Reshaping a nanobody against BamE

The target was a protein from Nitrobacteraceae annotated as BamE, a subunit of the beta-barrel assembly machine; the sequence used may be only one domain of it. The site spanned a stretch of beta strand, a helix and the neighboring loops. The binder was a 115-residue nanobody.

Target sequence: MTRARTVIRIAGAILGLTCAPHAFAQQAPPSLVDTLPRGHYVRSGLAFACVTEAAGKLSHEQFKVLEYSCLRMGPLHVGMGAAALKGELGQPSRQVDGPNGTKVWVYFFGKTNNDPYLAASIWQDKLVAIQVTGRLPEDKFGFNGIALGAAAEDVTKQLGKPMVVRPSSEPNTDLWSYQPWTFSVEISSGRVTSIRVADPKFN

Starting nanobody: EVQLVESGGGLVQAGESLRLSCAASGSGYFIVFMGWYRQPPGKQREGVAAISWQGLKTYAESVKGRFAISKANAKNTVYLQMNSLRPEDTAVYYCKVYALDHEYWGQGTQVTVSS

In silico complex, binder last:
Amino acid sequence: MTRARTVIRIAGAILGLTCAPHAFAQQAPPSLVDTLPRGHYVRSGLAFACVTEAAGKLSHEQFKVLEYSCLRMGPLHVGMGAAALKGELGQPSRQVDGPNGTKVWVYFFGKTNNDPYLAASIWQDKLVAIQVTGRLPEDKFGFNGIALGAAAEDVTKQLGKPMVVRPSSEPNTDLWSYQPWTFSVEISSGRVTSIRVADPKFN
Amino acid sequence: EVQLVESGGGLVQAGESLRLSCAASGSGYFIVFMGWYRQPPGKQREGVAAISWQGLKTYAESVKGRFAISKANAKNTVYLQMNSLRPEDTAVYYCKVYALDHEYWGQGTQVTVSS
């Protein structure tokens, strides 16, 4: 009961989800993105590089989409199909309409307002954004070595200083944006309270 | 294994424009991003602009609105259009390429902006 009334927040100051040209999807085989090895972002000056130990073995077509090797949160990756998402997490706790014609699948990790939740934004059967939110630590759905409850200085160590810092819609919370890269964190009282990763092609 | 050739530097008057080019060559690599750094006299090297494979662009605040980075994908070449140049833009400009988990740097090209 209490969790069902929780307002689901999607950080509005992150580069927004916009509709890309749609593709009609059905029970499809794994996409090219599904074949990518796991990678991680390395900050280099004004930019990030998505790096993977398997870089020397990637095809030319895989290199064109290499960024998706790093747009991951725990077992999930941007670009995975909704069926694969259900395979990982089961049926969502709730489904709500999101901006720009997306559907948002919400997974509550407990029954109280203190327990974290995950919001998966879906466009035409593909995962286009992943956000984990909560005031309690949670480490299954980390991004680039950062998990809910991490210290803000650990975020700076992993990703460098944010490109833009803006107040969040949450009280006493800052949004750390790394635009034009499509990931961000929210910081409250020196701790990570949300992590968002989004598809750069979903304008 | 990656070679970088910068060109387009020189001496110009304040308010004028220059266009820098950097061509990457070699085999067995894939470019993740390309960019420009500069080292002003007596100062540390600083980032100027970068462009990713997908076309995402970033700029240092000091050049935003005056400089434009672009690339020619088929030629592995990055360009820096430098408009409204100021004496403070005087520096050696270096091309940087990130490929195969490594950074590669050019030899540098001098840009001098006189008043």

Numbering runs sequentially along each chain, not by an antibody scheme. All structures and outcomes here were computed, and none was measured.

At the start, the binder's CDR1 loop rested against target A47, A49 and F63, CDR2 reached target L46, P180 and W181, and CDR3 met target S44, A49 and V51. Each round made one or two swaps in the template, the best design so far, and was compared with it.

Round 1 put T58D+E103G on the nanobody: probable impairment. In CDR2, T58 had hydrogen-bonded to the backbone of target L46 and nestled against P180 and W181, while in CDR3, E103 had hydrogen-bonded to target S44. The variant could not be placed reliably on the target, so its contacts were unknown and neither swap could be singled out. The template stayed.

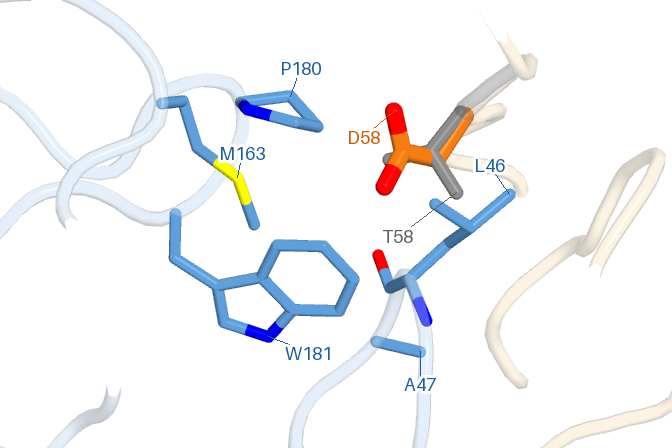
T58D, laid onto the earlier design's pose near target L46, P180 and W181, with the old side chain gray, the new one orange and target residues blue. Here and below, any dashes link polar atoms that lie close in one sampled model; the text counts only contacts that most of the models share.

What Y59M+K96S produced in round 2 was unaltered predicted binding. CDR2 position 59 only grazed target L46 as either tyrosine or methionine. In CDR3, serine lost the hydrogen bond that K96 had made to target S44, but the binder's framework residue Y37 gained bonds to S44 and the G45 backbone, which may have compensated. Neither swap was kept.

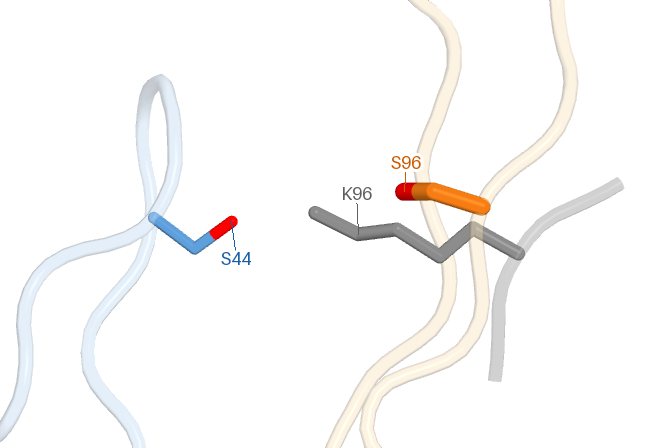
K96S beside target S44.

In round 3's L56R variant, predicted recognition of the target was better. This CDR2 leucine had touched only target P180. Arginine lay along P180, W181 and P200 and formed a salt bridge with target E67. Its long stem and charged tip seemed well suited to a nonpolar patch with an acid at its edge. L56R entered the template.

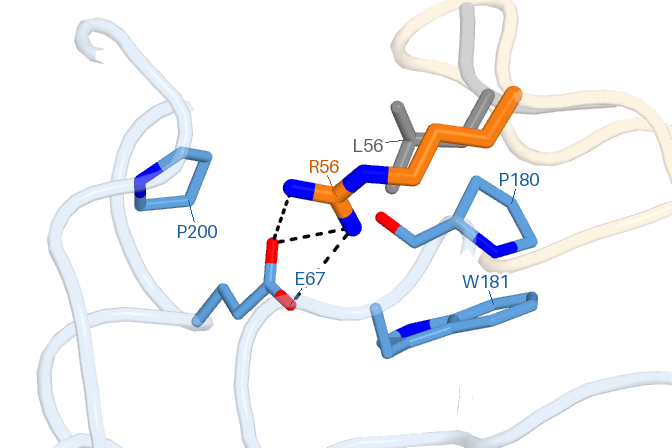
L56R with target E67, P180, W181 and P200.

Under K57Y, in round 4, expected affinity went down sharply. The CDR2 lysine had merely brushed target P180, yet the tyrosine variant had no dependable modelled placement. So faint a starting contact did not explain the loss, and the swap was dropped.

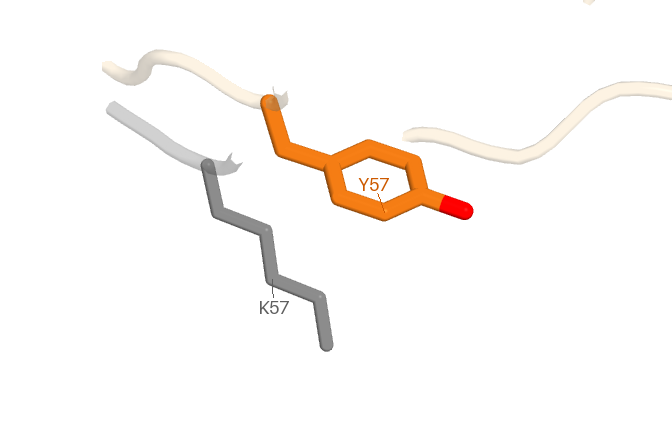
K57Y, with no target residue close enough to draw.

Computed for K57Q in round 5: unaltered binding to the target. Glutamine skimmed target P180 just as lysine had. The positive charge therefore looked dispensable, and losing it was unlikely to account for the tyrosine result. The template kept K57.

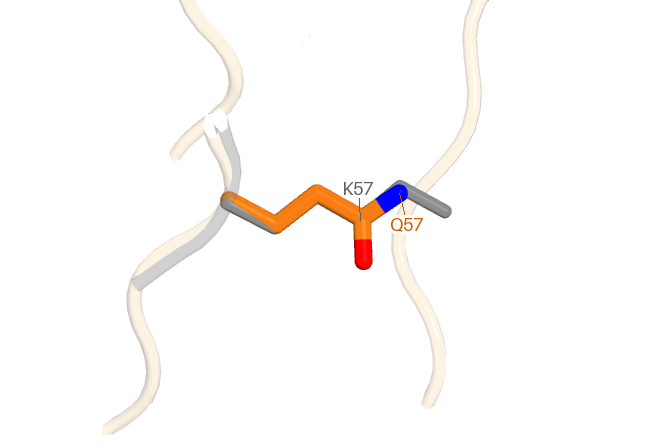
K57Q, with no target residue near enough to show.

Round 6 tried F30G+W53Y against the target: probable improvement. In CDR1, glycine gave up most of the contact F30 had made with target F63. In CDR2, W53 had leaned on target K64, whereas tyrosine met F63. Binder V32 also reached F63, and binder L100 found target A55. Removing one ring may have let other side chains settle around F63, though the swaps could not be credited separately. Both were carried forward.

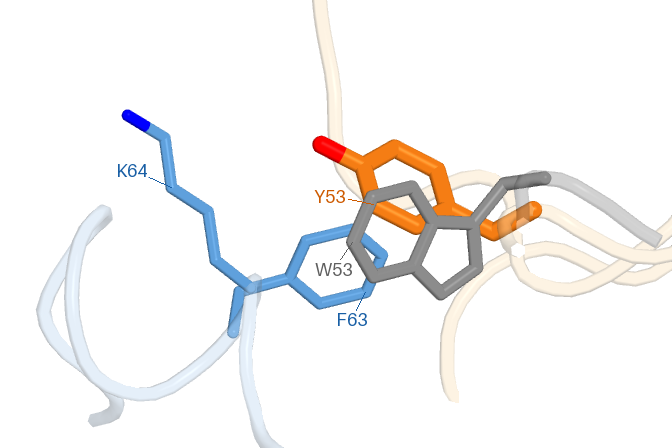
W53Y with target F63 and K64.

What V32Q produced in round 7 was much tighter predicted binding. The CDR1 valine had sat against target A49 and F63. Glutamine preserved those contacts, extended to target C50 and hydrogen-bonded to its backbone. An exposed strand backbone offers polar groups that valine's side chain cannot satisfy, so the longer reach and amide tip plausibly drove the gain. V32Q joined the template.

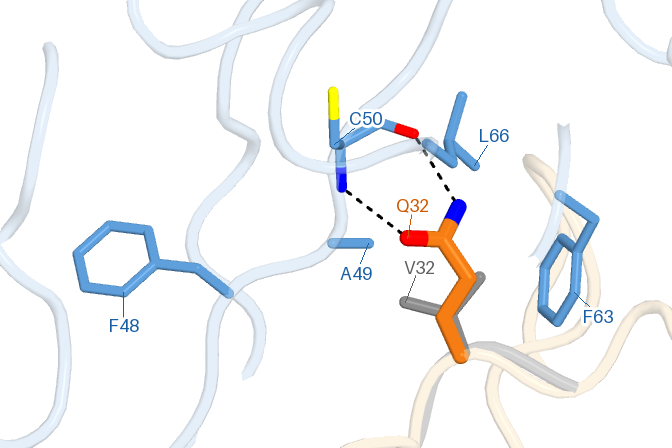
V32Q among target F48, A49, C50, F63 and L66.

In the K57T variant of round 8, modelled recognition was intact. Threonine, like lysine, hardly met target P180. Nearby, binder Q54 gained contact with target E67 while binder R56 slipped off W181. This peripheral position appeared to accept various polar side chains without benefiting from them, and the template was unchanged.

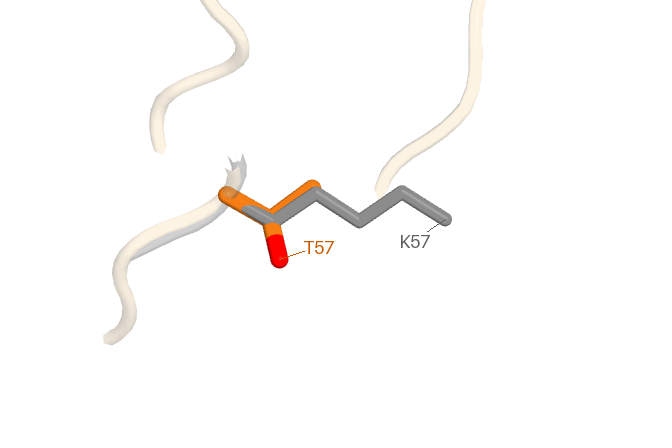
K57T, with no target residue within drawing range.

Under Y98F, in round 9, predicted affinity held steady. The CDR3 tyrosine had lain against target S44 and A49, and phenylalanine did the same while also touching V51. The hydroxyl thus seemed to contribute little. Y98 remained in the template.

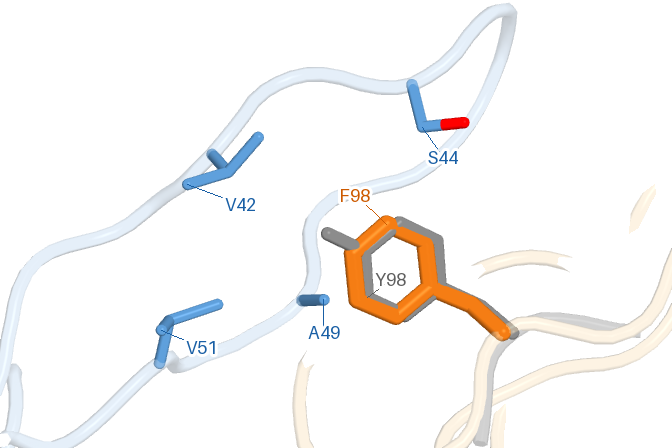
Y98F with target V42, S44, A49 and V51.

Computed for S52T in round 10: essentially the same binding. Threonine's extra methyl group turned a glancing CDR2 contact with target W181 into a firmer one. However, binder R56 lost its contact with W181 and its hydrogen bond to the P180 backbone, and binder Q32 fitted less closely against target C50. Gains and losses may have cancelled, and the swap was left behind.

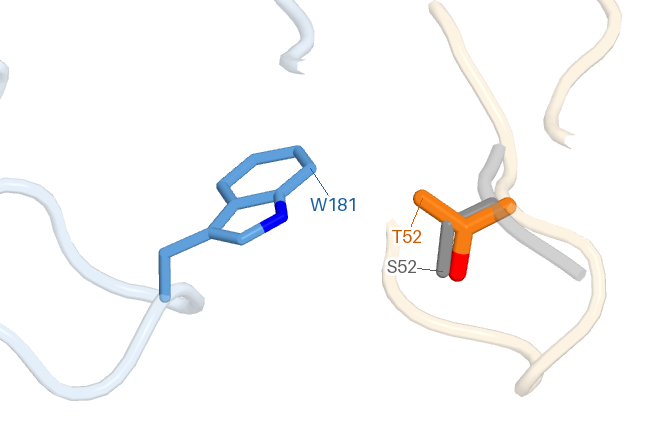
S52T beside target W181.

Round 11 brought A50L to the interface: probable impairment, and a large one. The small alanine in CDR2 had scarcely reached target L46 and A47. Leucine pressed against both, while binder Y29, over in CDR1, lost contact with target S59. The added bulk may have wedged the nanobody out of position, a reminder that more local contact need not mean a better fit. A50 stayed.

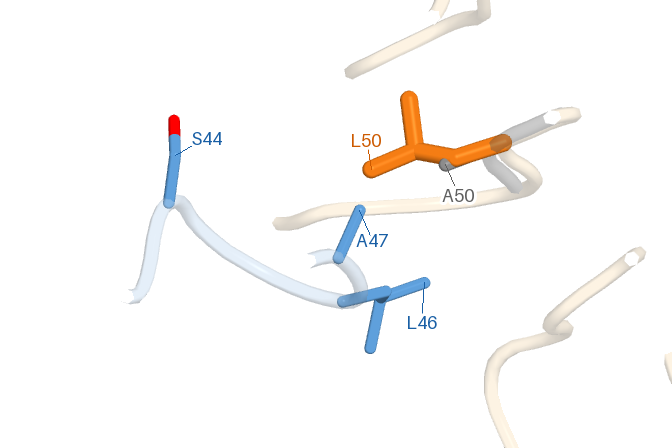
A50L with target S44, L46 and A47.

What E103D produced in round 12 was no real change in predicted binding. The shorter acid in CDR3 still hydrogen-bonded to target S44. Other contacts shuffled: binder Y29 gained a bond to the target H60 backbone, for instance, while binder Y37 lost one to the G45 backbone. Either acid seemed adequate, and the template retained E103.

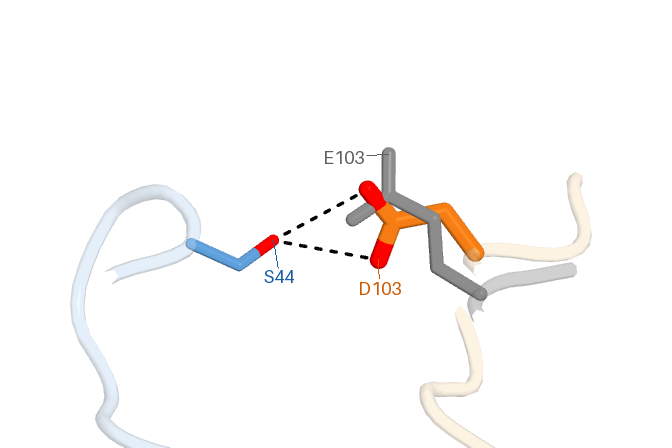
E103D beside target S44.

In round 13's Y98G variant, predicted recognition was poorer. Glycine made no lasting contact where the tyrosine had covered target S44 and A49, and binder Y29 came away from target S59 and F63. New contacts from CDR2, including binder T58 with target M163, did not make up the difference. Given that phenylalanine had been tolerated, the ring was probably what mattered. The swap was discarded.

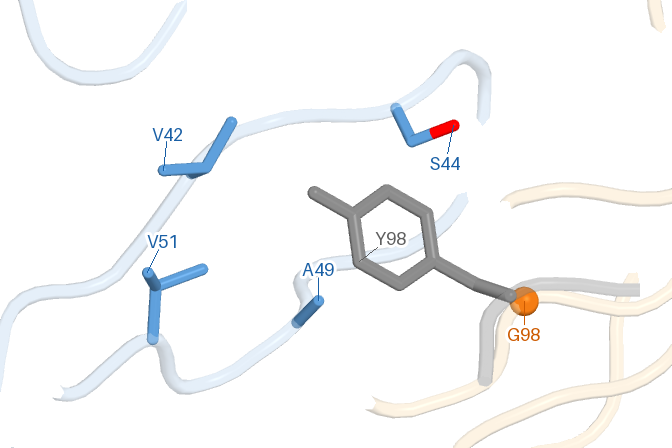
Y98G with target V42, S44, A49 and V51.

Under Y98E, in round 14, computed affinity fell steeply. Glutamate hydrogen-bonded to target S44 but abandoned the ring's contact with A49. Binder Y29 again left target S59 and F63, and binder Y37 lost its bond to the G45 backbone. Placing a charge by this largely nonpolar surface likely added a cost beyond losing the ring, which would explain why it fared worse than glycine. The template kept its tyrosine.

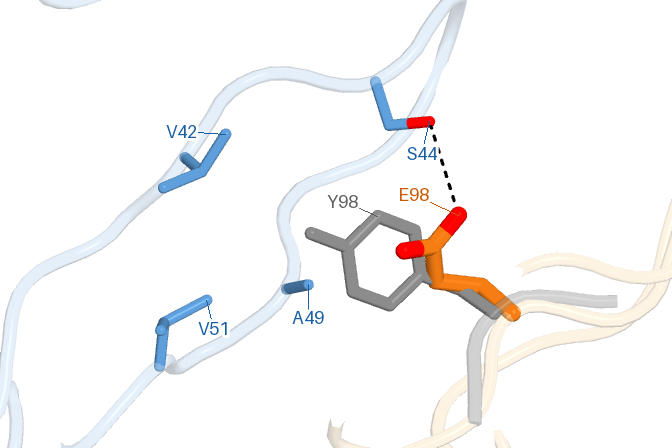
Y98E with target V42, S44, A49 and V51.

Computed for Y53Q+E103Q in round 15: weaker binding to the target. In CDR2, Y53 had fitted against target F63 and K64, which glutamine only skirted. In CDR3, Q103 maintained the hydrogen bond to target S44. Binder Y29 also lost its hold on target L58 and S59, and binder F33 on A49. The missing ring at 53 was the more visible suspect, but the lost charge at 103 could not be excluded. Neither swap was adopted.

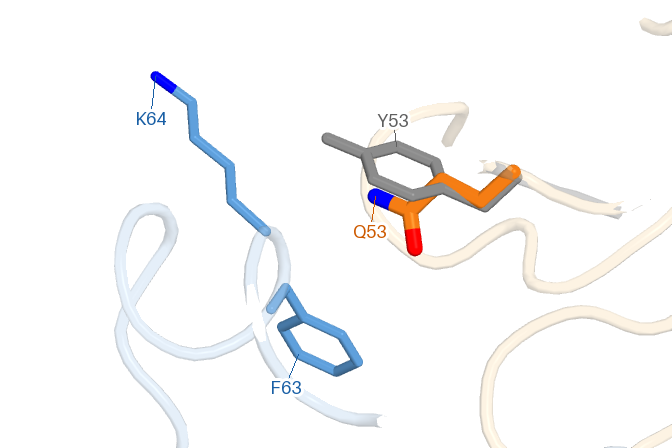
Y53Q with target F63 and K64.

Round 16 tested F33I on the target: probable improvement. The CDR1 phenylalanine had spanned target S44, A47, F48 and A49, and isoleucine retained all but S44. Binder Y29 gained a hydrogen bond to the target H60 backbone, and binder S52 and Q54 closed on target W181 and E67, although some contacts lapsed, including binder L100 with target F63. A more compact hydrophobic side chain may have let the loops seat better. F33I went into the template.

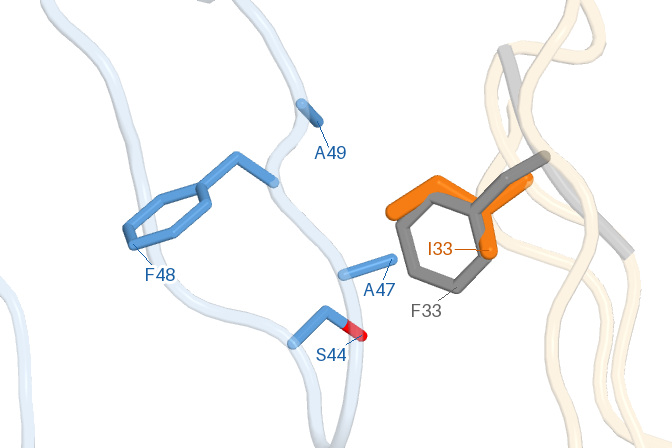
F33I with target S44, A47, F48 and A49.

What Y59I produced in round 17 was unaltered predicted binding. The faint CDR2 contact with target L46 disappeared, and binder S52, R56 and T58 each gave up some contact around target P180 and W181, with no evident penalty. Together with the earlier methionine, this suggested that position 59 carried little of the interface. The template did not change.

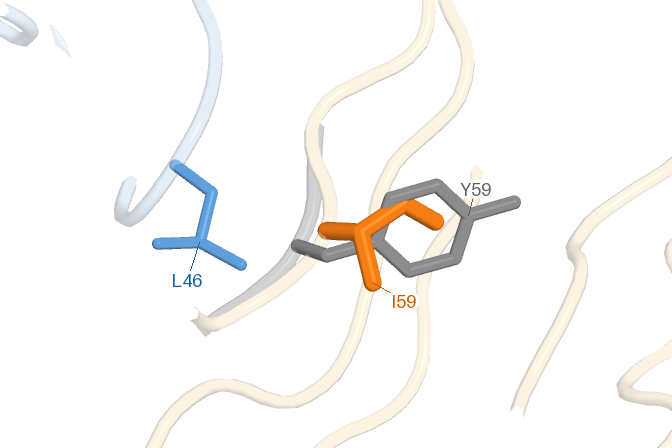
Y59I near target L46.

In the G30L+I33Y variant of round 18, modelled recognition was far poorer. Both swaps enlarged CDR1 side chains. Leucine met target H60 and F63, where glycine had made little contact. Tyrosine hydrogen-bonded to target S44 and still touched A47, but lost isoleucine's contacts with F48 and A49. Binder Q32 gained target L66, while binder Y29 lost its contact with S59 and its bonds to the L58 and H60 backbones. Crowding may have displaced the loop, though the share of each swap was unknown. Both were dropped.

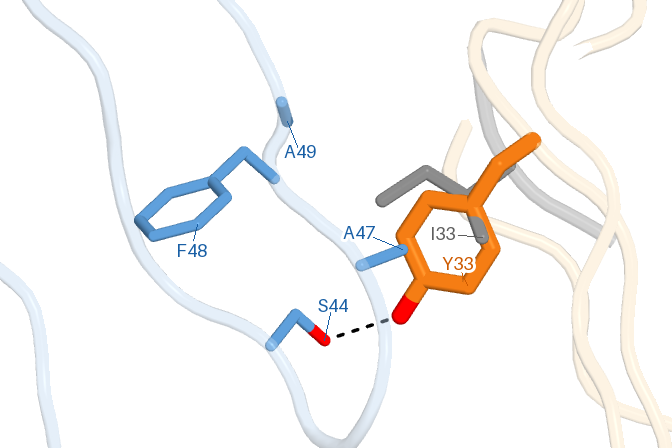
I33Y with target S44, A47, F48 and A49.

The best design overall was the template from round 16, carrying F30G+V32Q+F33I+W53Y+L56R. It had a confidently modelled interface and was predicted to bind far better than the starting nanobody.

Final nanobody: EVQLVESGGGLVQAGESLRLSCAASGSGYGIQIMGWYRQPPGKQREGVAAISYQGRKTYAESVKGRFAISKANAKNTVYLQMNSLRPEDTAVYYCKVYALDHEYWGQGTQVTVSS

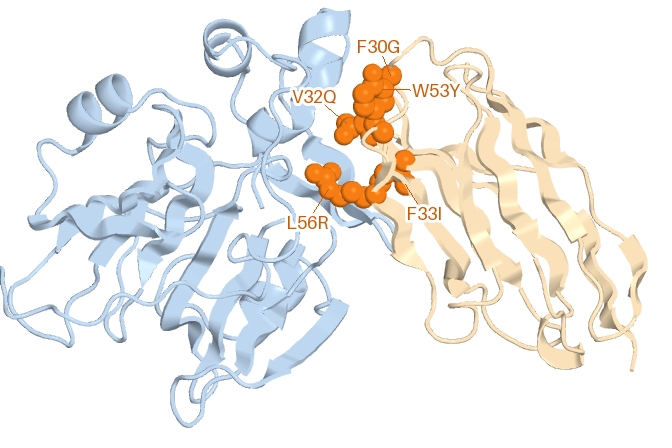
The whole final complex, with the target pale blue, the binder pale orange and side chains that differ from the start as orange spheres.

Along this target's strand, the predictions favored a glutamine at binder position 32 to reach the C50 backbone, a compact hydrophobe at 33 over target A47 to A49, and an aromatic ring at 98 over target S44, A49 and V51. Target S44 took hydrogen bonds from binder K96 and E103, although aspartate served equally at 103 and K96 could be spared when Y37 stepped in.

Around the helix, they favored tyrosine at binder position 53 against target F63 and K64, paired with glycine at 30. Binder Y29 bonded to the target L58 and H60 backbones; it was never swapped, but its contacts eroded in several poorer variants. At target P180 and W181, the preference was for arginine at 56, bridging to target E67, with binder T58 alongside bonding to the L46 backbone.

The predictions argued against bulk at binder position 50, tyrosine at 57, glycine or especially glutamate at 98, and enlarging 30 and 33 together. They favored a close-fitting binder with nonpolar side chains on the target's nonpolar patches and polar tips placed where a backbone group or an acid could meet them.